Q: What chemical problem does this site pose?

A: The target is a blue (type 1) copper domain-containing protein from Hyphomicrobiales, possibly just one domain of it. The site mixes strands bearing arginine, aspartate and tyrosine with a nonpolar loop patch of alanine, isoleucine and proline. A binder has to cover the greasy parts without leaving the neighbouring charges short of partners. Structures and outcomes here are all computed predictions, not laboratory measurements.

Q: The target sequence is: MALAGGAITGLALADVVQSVSQKGREFQPGEITIKRGQSIAIVNDDADLLHHAYLRTTAFSFDSGDQKPGARFEVAFTEAGTFTVRCAIHPKMKLVVTVQ

The starting binder, a nanobody, is: QVQLVESGGRLVQTGGSLRLSCAASGDVRSIYLVGWFRQAPGKEREFVAAIIWSGGSTYYADSVAGRFTISRDNAKNTVALQMNSLKPEDTAIYYCAADLLDDNDLGYGYWGQGTQVTVSS

Co-folded model of the target and the binder:
């Protein structure tokens, strides 16, 4: 029976509780609230724009690298607090993440 | 606080090369990334390239990818923009800007005065 092997392959993915779109040079939604340990996905839905997502604090940081059209970046938030995710390419873009 | 000073802008011919420099001073340990932006007459300021201060990861606008290279000299607290295969549409005032660690929600909050690049046909 070919059923035994397939189920194990899905266990490596983090739970994503929120998807955030990069569209129109904005994060949409621009503000979200999640719980510590939860993940979000940041997806570039602009068909012809390069985007980026980064966060920097002394306690917690990440950087997606280039997000070409259609790119998906997943990140877990392990620290409680309020964080501002930005795009290094489009300085006015921000996403406020409140982590409880 | 951080101060940024650009240099190296001048007149060059189409197909030529030019190297811009951005000198950072003040609390340089607080810098997270440095970006280059440009503004042509009658146009909005646009992103050109950025480099992460400590890690060296780089980002480029599509219009300059493959022609421009951003780099950092750690010993001199400077960021350079090597500009090759220059075109008339690269004519602009070029600004460097910095985003700092633990900023107060400003993003690129520190800007230089700009340096003029003119590419003649």
């Amino acid at each position: 029976m070919a059923l035994a092997g397939g189920a194990i392959t899905g266990l490596a993915l983090a739970d994503v509780v929120q998807s955030v779109s990069q569209k129109g040079r904005e994060f949409q939604p621009g503000e979200i609230t999640i719980k510590r340990g939860q993940s979000i996905a940041i997806v570039n839905d602009d068909a012809d724009l390069l985007h980026h997502a980064y966060l920097r604090t002394t306690a917690f940081s990440f950087d997606s690298g280039d997000q070409k059209p259609g790119a998906r970046f997943e990140v877990a938030f392990t620290e409680a607090g309020t964080f501002t995710v930005r795009c290094a390419i489009h300085p006015k873009m921000k996403l406020v993440v409140t982590v409880q | 606080q951080v101060q940024l000073v650009e240099s190296g802008g001048r007149l060059v011919q189409t197909g030529g090369s030019l190297r811009l420099s951005c000198a950072a001073s003040g609390d340089v340990r607080s810098i997270y990334l440095v970006g280059w932006f440009r503004q042509a007459p009658g146009k909005e300021r646009e992103f050109v390239a950025a480099i992460i201060w400590s890690g060296g990861s780089t980002y480029y606008a599509d219009s300059v990818a493959g022609r421009f290279t951003i780099s950092r000299d750690n010993a001199k607290n400077t960021v350079a923009l090597q500009m090759n295969s220059l075109k008339p549409e690269d004519t602009a005032i070029y600004y460097c800007a910095a985003d700092l660690l633990d900023d107060n929600d400003l993003g690129y909050g520190y800007w230089g005065q700009g340096t003029q690049v003119t590419v003649s046909s």

How do they meet?

A: Numbering runs sequentially along each chain, with no antibody scheme. In the binder's CDR1 loop, Y32 and L33 rest against target Y54. In CDR2, Y59 hydrogen-bonds to target H52 and D63. CDR3 aspartates pair with target R56, R86 and K94, while binder F37, F47 and Y108 cover target A88, I89 and P91. Every swap is in the binder, and each step is made on the running best and compared with it.

Q: The first step is L33F, in CDR1. Is predicted binding stronger or weaker?

A: Weaker. Leucine lies against target Y54, but the phenylalanine variant cannot be placed on the target with confidence. The larger ring may be hard to fit here, though no reliable contacts show it. The start remains the running best.

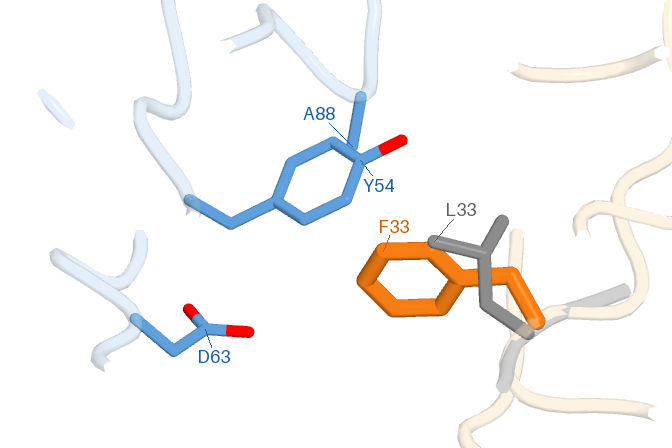
L33F near target Y54, D63 and A88, with the old side chain gray, the new one orange and target residues blue. Throughout, dashed lines are the polar contacts of just the one model drawn; the description keeps to bonds found in a majority of the models.

Q: What is the predicted effect of I52K, in CDR2?

A: Decline. Isoleucine only grazes target D63. Lysine could in principle pair with that acid, but the variant has no trustworthy pose, and the swap is dropped.

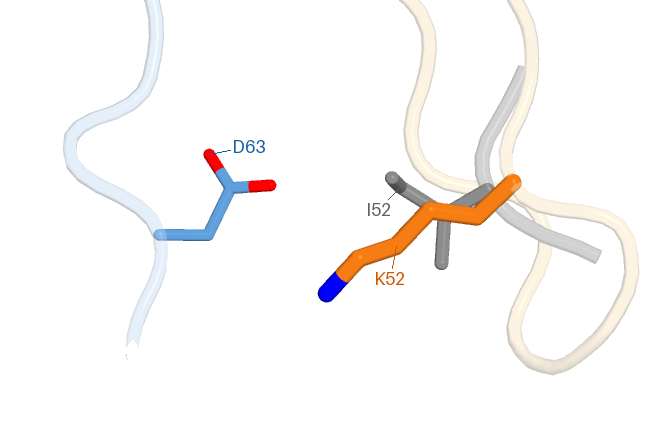
I52K beside target D63.

Q: Does predicted binding survive S57T, L101K and N104D intact?

A: No, it weakens, and the pose is uncertain. Binder S57 and N104 have no steady contacts to lose, while L101 leans on target R56. Lysine there might be repelled by the arginine, but the three swaps cannot be separated. None is kept.

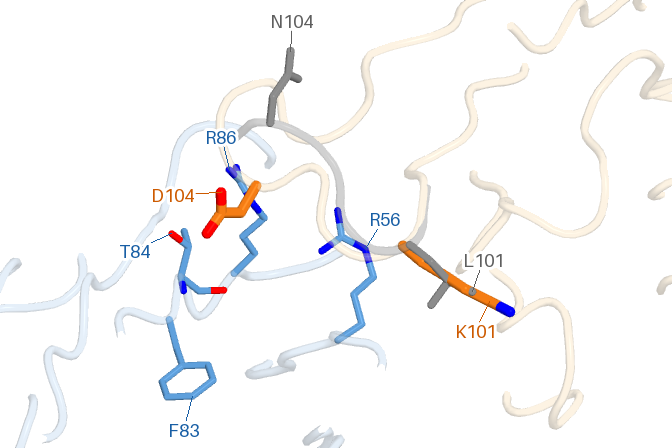
L101K and N104D near target R56, T84 and R86, with the variant overlaid on the earlier design's pose.

Q: Is predicted binding better after Y59F, in CDR2, or not?

A: Better, yes. Tyrosine hydrogen-bonds to target H52 and D63 and touches G65. Phenylalanine gives up those bonds, stays against H52 and reaches A88. A buried hydroxyl must repay the cost of leaving water, so a plain ring may suit this edge of the nonpolar patch better. Y59F enters the running best.

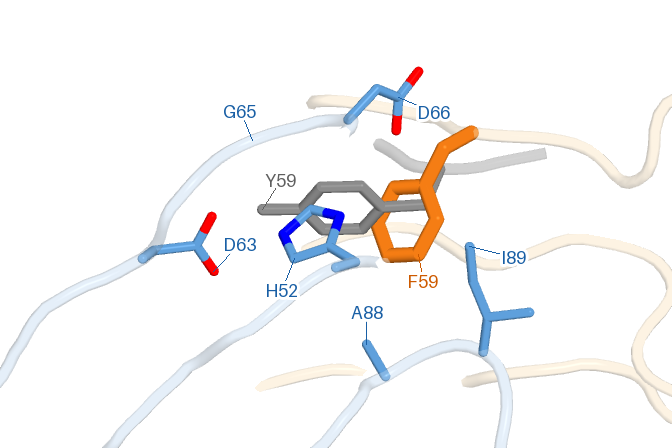
Y59F among target H52, D63, A88 and I89.

Q: With Y32F, L101I and L106E together, is predicted binding stronger or weaker?

A: Stronger. Binder F32 keeps the contacts with target Y54 and R56, shedding the hydrogen bond that tyrosine has by now formed to D63. Position 101 moves from target R56 to T58, and E106 brushes R56 and R86, where negative charge is plausibly welcome. Binder I52 also settles against target D63, while D99 adds close contact and D102 a backbone hydrogen bond with R56. All three swaps carry forward and share the credit.

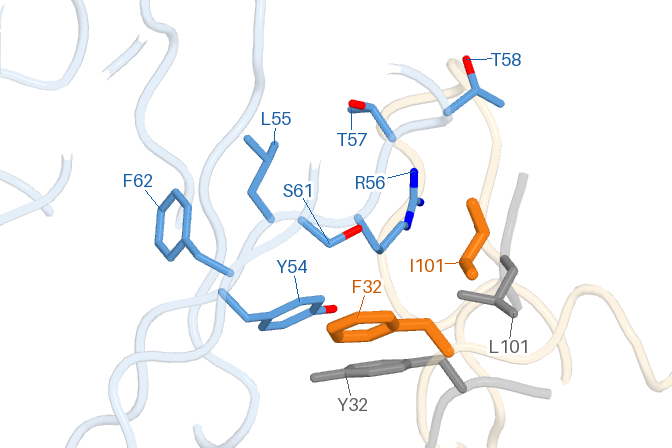
Y32F and L101I near target Y54, R56, T57 and T58.

Q: What is the predicted effect of L33F on this new background?

A: Decline, and a steep one. Leucine again sits against target Y54, and the variant again has no dependable pose to explain the loss. L33 stays.

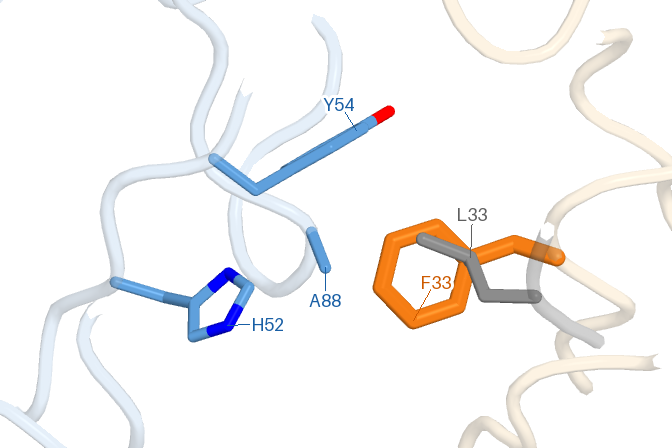
L33F near target H52, Y54 and A88.

Q: Does predicted binding survive V34M, in CDR1, intact?

A: Yes, and it improves. Neither valine nor methionine touches the target steadily, so contacts do not account for the gain. Methionine may alter how the loop is supported from within, but that is conjecture. M34 joins the running best.

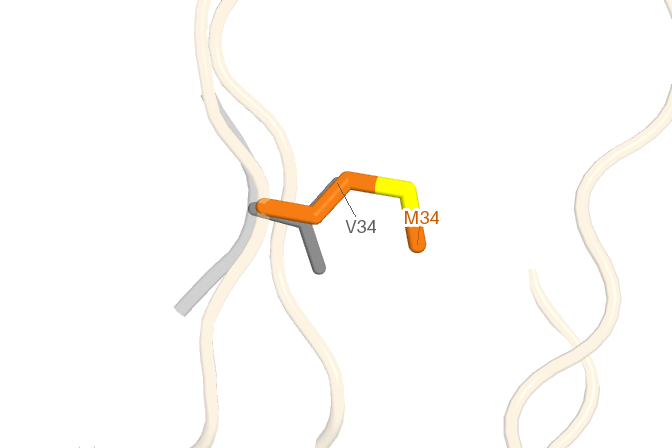
V34M, with no target residue close enough to draw.

Q: With M34 in place, is predicted binding better after L33F, or not?

A: Not. It's much worse. The ring keeps target Y54 and adds A88, but CDR3 shifts. Binder I101 and D102 lose the hold they now have on target R56, including a salt bridge, and move toward T57 and T58. The local gain seems to cost more elsewhere, and the swap is set aside.

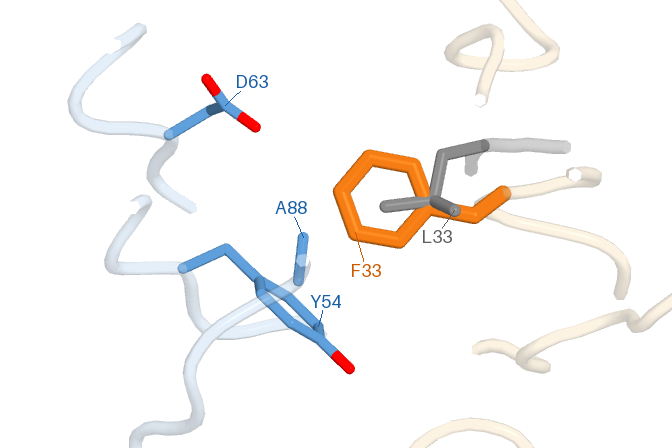
L33F with target Y54, D63 and A88.

Q: And I52K on that same running best: stronger or weaker in the prediction?

A: Weaker. Isoleucine rests against target D63, and lysine keeps that contact while adding a salt bridge. The contacts alone do not explain the drop, though stripping water from both charges may cost more than the pair returns. I52 stays.

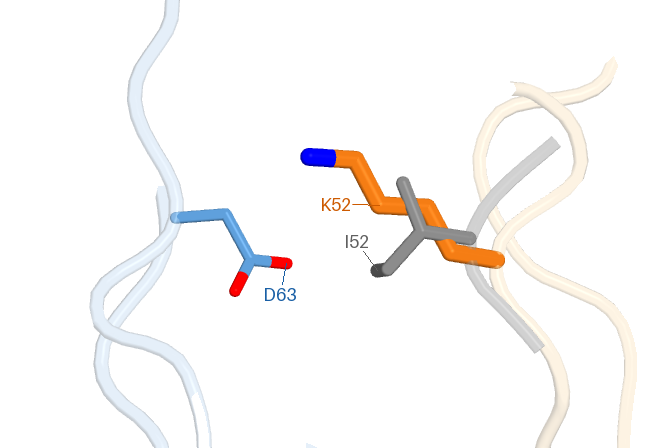
I52K next to target D63.

Q: Give a verdict on the predicted effect of F59L, D103N and N104L.

A: Decline. Binder L59 keeps target H52 but loses the ring's contacts with A88 and I89. Position 103 trades its hydrogen bonds to target T58 for a backbone bond with R86. Position 104 stops bonding to R56 and merely skims R86. Binder D102 picks up T57 and T58, but D99 loses its salt bridge to R56 and its close fit against Y54. Any of these losses could matter, and all three swaps are discarded.

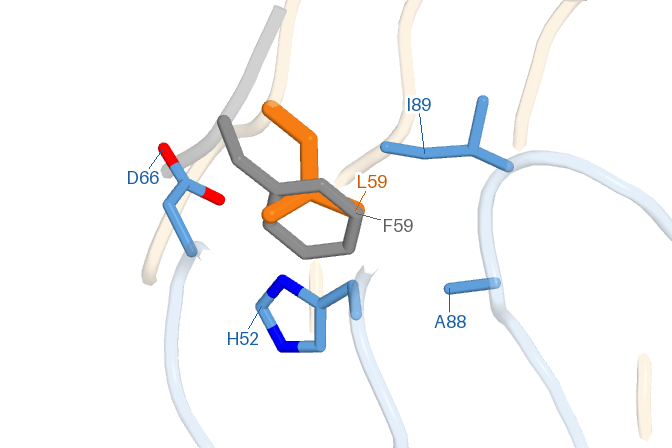
F59L near target H52, A88 and I89.

Q: Does predicted binding survive D103R, in CDR3, intact?

A: No, it weakens sharply. Aspartate hydrogen-bonds to both the side chain and backbone of target T58. Arginine abandons these for a backbone bond with target R56, while binder I101 and D102 slip from R56 toward T57 and T58. A long cation near the target's arginine probably unsettles the loop. D103 stays.

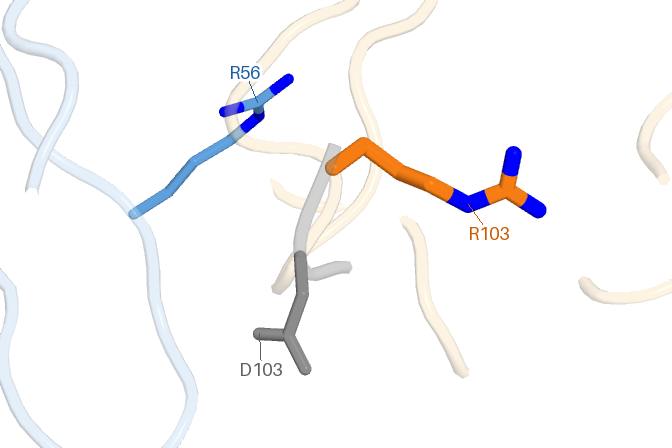
D103R near target R56, with the old binder overlaid on the new pose.

Q: Is predicted binding better after R29S, L33F and I52K together, or not?

A: Better, yes. Binder F33 now spans target Y54, D63 and A88, where leucine meets only Y54. K52 just grazes D63, a looser contact than isoleucine's, and position 29 in CDR1 has no steady contact either way. All three enter the running best.

Q: How, when two of them lose on their own?

A: Perhaps the flexible lysine leaves room for the ring to reach target D63, or removing R29 helps indirectly near a site with arginines of its own. R29S is never tried alone, so the gain belongs to the combination.

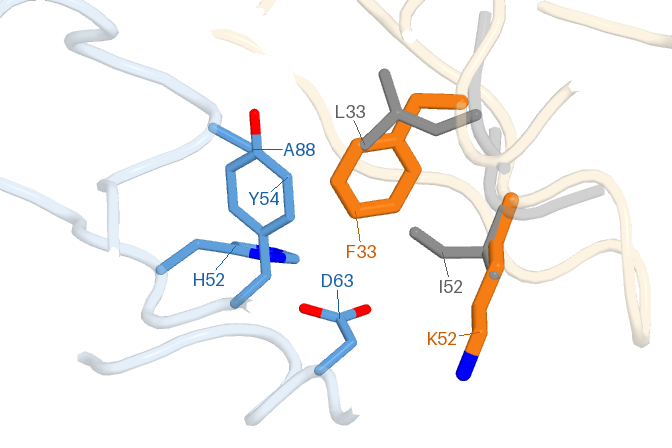
L33F and I52K near target H52, Y54, D63 and A88.

Q: With D99H, D105Y and Y108W, all in CDR3, is predicted binding stronger or weaker?

A: Far weaker, with no reliable pose. Binder D99 bonds to target Y54 and pairs with R56, D105 bonds to T84 and R86, and Y108 covers A88 and P91 while bonding to the A88 backbone. Removing two acids and adding bulk plausibly disrupts these anchors, though no single swap can be blamed. None is kept.

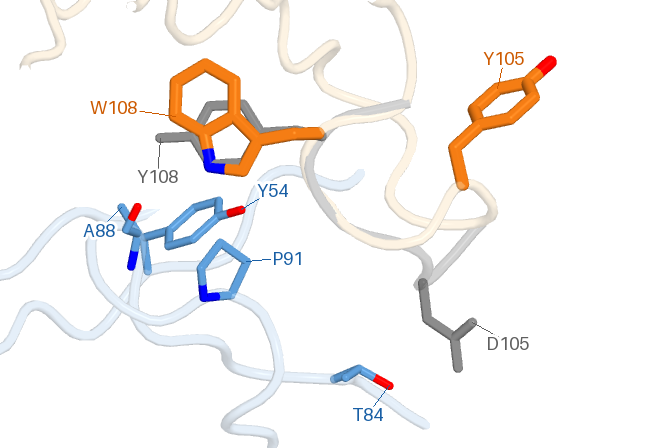
D105Y and Y108W near target Y54, T84, A88 and P91, with the variant overlaid on the earlier design's pose.

Q: What is the predicted effect of F32Y, F59Y and E106D?

A: Decline, a large one. Both rings keep their contacts, and the restored hydroxyls add hydrogen bonds, Y32 to target D63 and Y59 to target H52. D106 remains at the fringe of R56 and R86. Yet binder F33 loses D63, D103 sits less snugly against T58, and Y108 loses its bond to A88. The new bonds may come at the expense of the surrounding fit. The running best is unchanged.

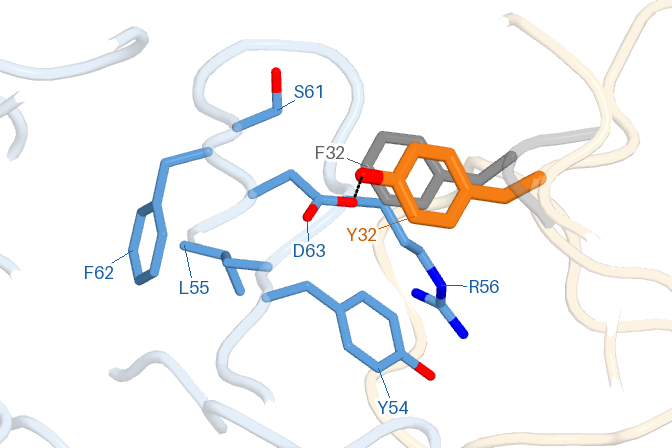
F32Y near target Y54, R56 and D63.

Q: Does predicted binding survive F33L, N104D and E106D intact?

A: No, it falls a long way. Binder L33 retains only target Y54, giving up D63 and A88. D104 loses asparagine's backbone bond with R56, and the shorter D106 brushes only R86. Extra negative charge is evidently no guarantee near these arginines, but the responsibility cannot be divided. All three are dropped.

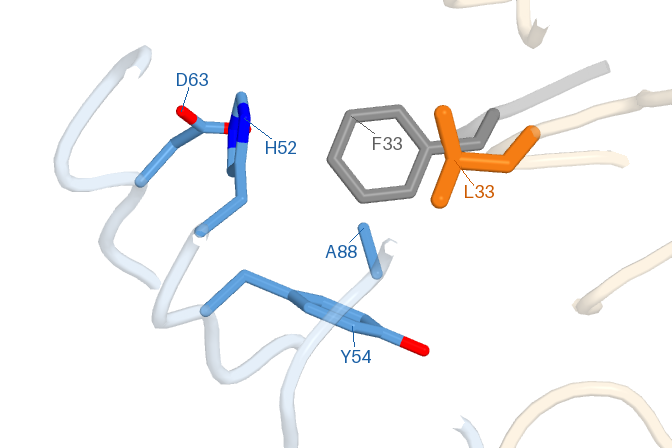
F33L near target H52, Y54, D63 and A88.

Q: Is predicted binding better after F59L alone, or not?

A: Not. It's worse. Leucine touches target H52 but no longer A88 or I89. Binder F33 also loses D63 and Y108 loses A88, despite a new salt bridge between binder E44 and target K92. Being nonpolar seems insufficient here without the ring's reach. F59 stays.

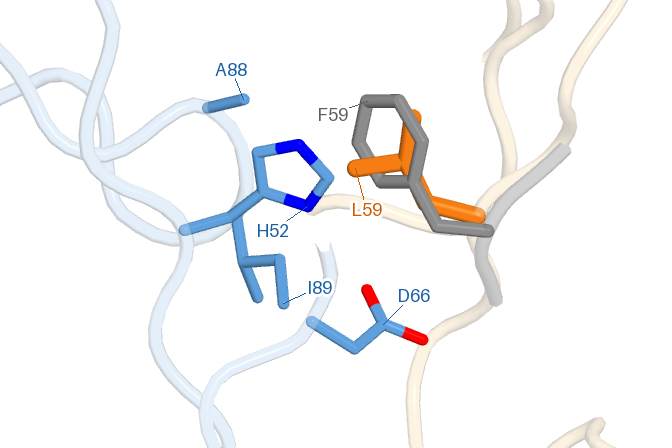
F59L with target H52, A88 and I89.

Q: With G107D, in CDR3, is predicted binding stronger or weaker?

A: Weaker. Glycine makes a backbone hydrogen bond with target R56. Aspartate instead touches target P91 and forms a salt bridge with R86, while binder E106 takes up a backbone bond with R56. Those contacts look reasonable, so the cause is unclear. The loop may need glycine's freedom to bend, and G107 stays.

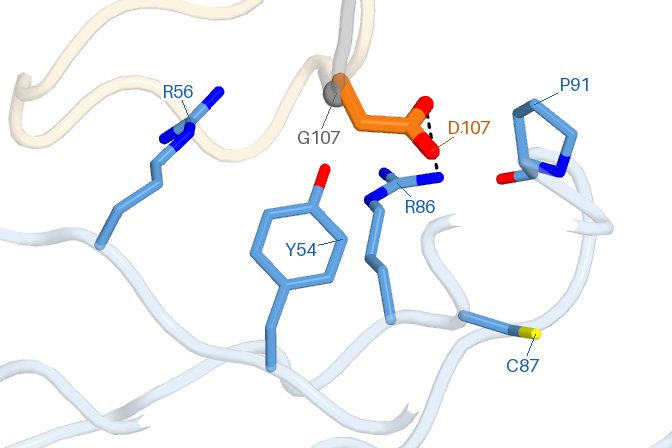
G107D near target R56, R86 and P91.

Q: Which design is best overall?

A: The one carrying R29S, Y32F, L33F, V34M, I52K, Y59F, L101I and L106E. Its modelled interface is confident, and its predicted binding is far better than the start's.

Its sequence is: QVQLVESGGRLVQTGGSLRLSCAASGDVSSIFFMGWFRQAPGKEREFVAAIKWSGGSTFYADSVAGRFTISRDNAKNTVALQMNSLKPEDTAIYYCAADLIDDNDEGYGYWGQGTQVTVSS

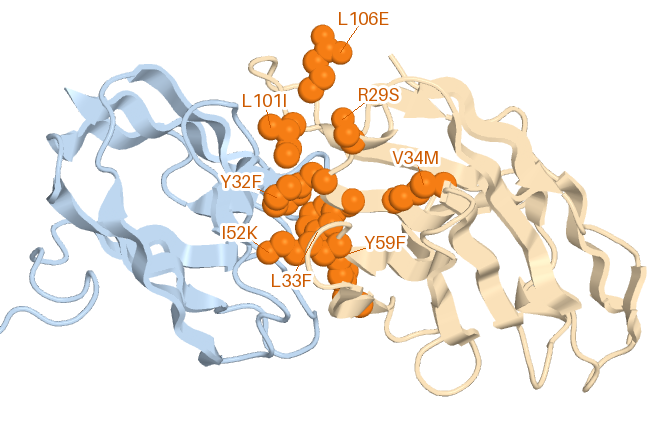
The whole final complex, with the target pale blue, the binder pale orange and side chains that differ from the start as orange spheres.

Q: What does this target want from a binder?

A: The predictions favor aromatic cover beside a precisely placed acidic loop. Binder F32 and F33 lie against target Y54, while F37, F47, F59 and Y108 cover the patch of A88, I89 and P91. Position 59 has the clearest preference, with phenylalanine beating both tyrosine and leucine. F33 succeeds only alongside S29 and K52, and M34 helps without touching the target.

In CDR3, the predictions favor keeping D99 and D102 paired with target R56, I101 against R56 and T58, D103 bonded to T58, and D105 bonded to T84 and R86. Backbone bonds involving binder L100, N104 and G107 further secure R56.

They argue against arginine at binder position 103, aspartate at 107, and changes that pull CDR3 away from target R56. They also caution against valuing a hydrogen bond or salt bridge by itself, since several variants gain one and still lose in predicted binding.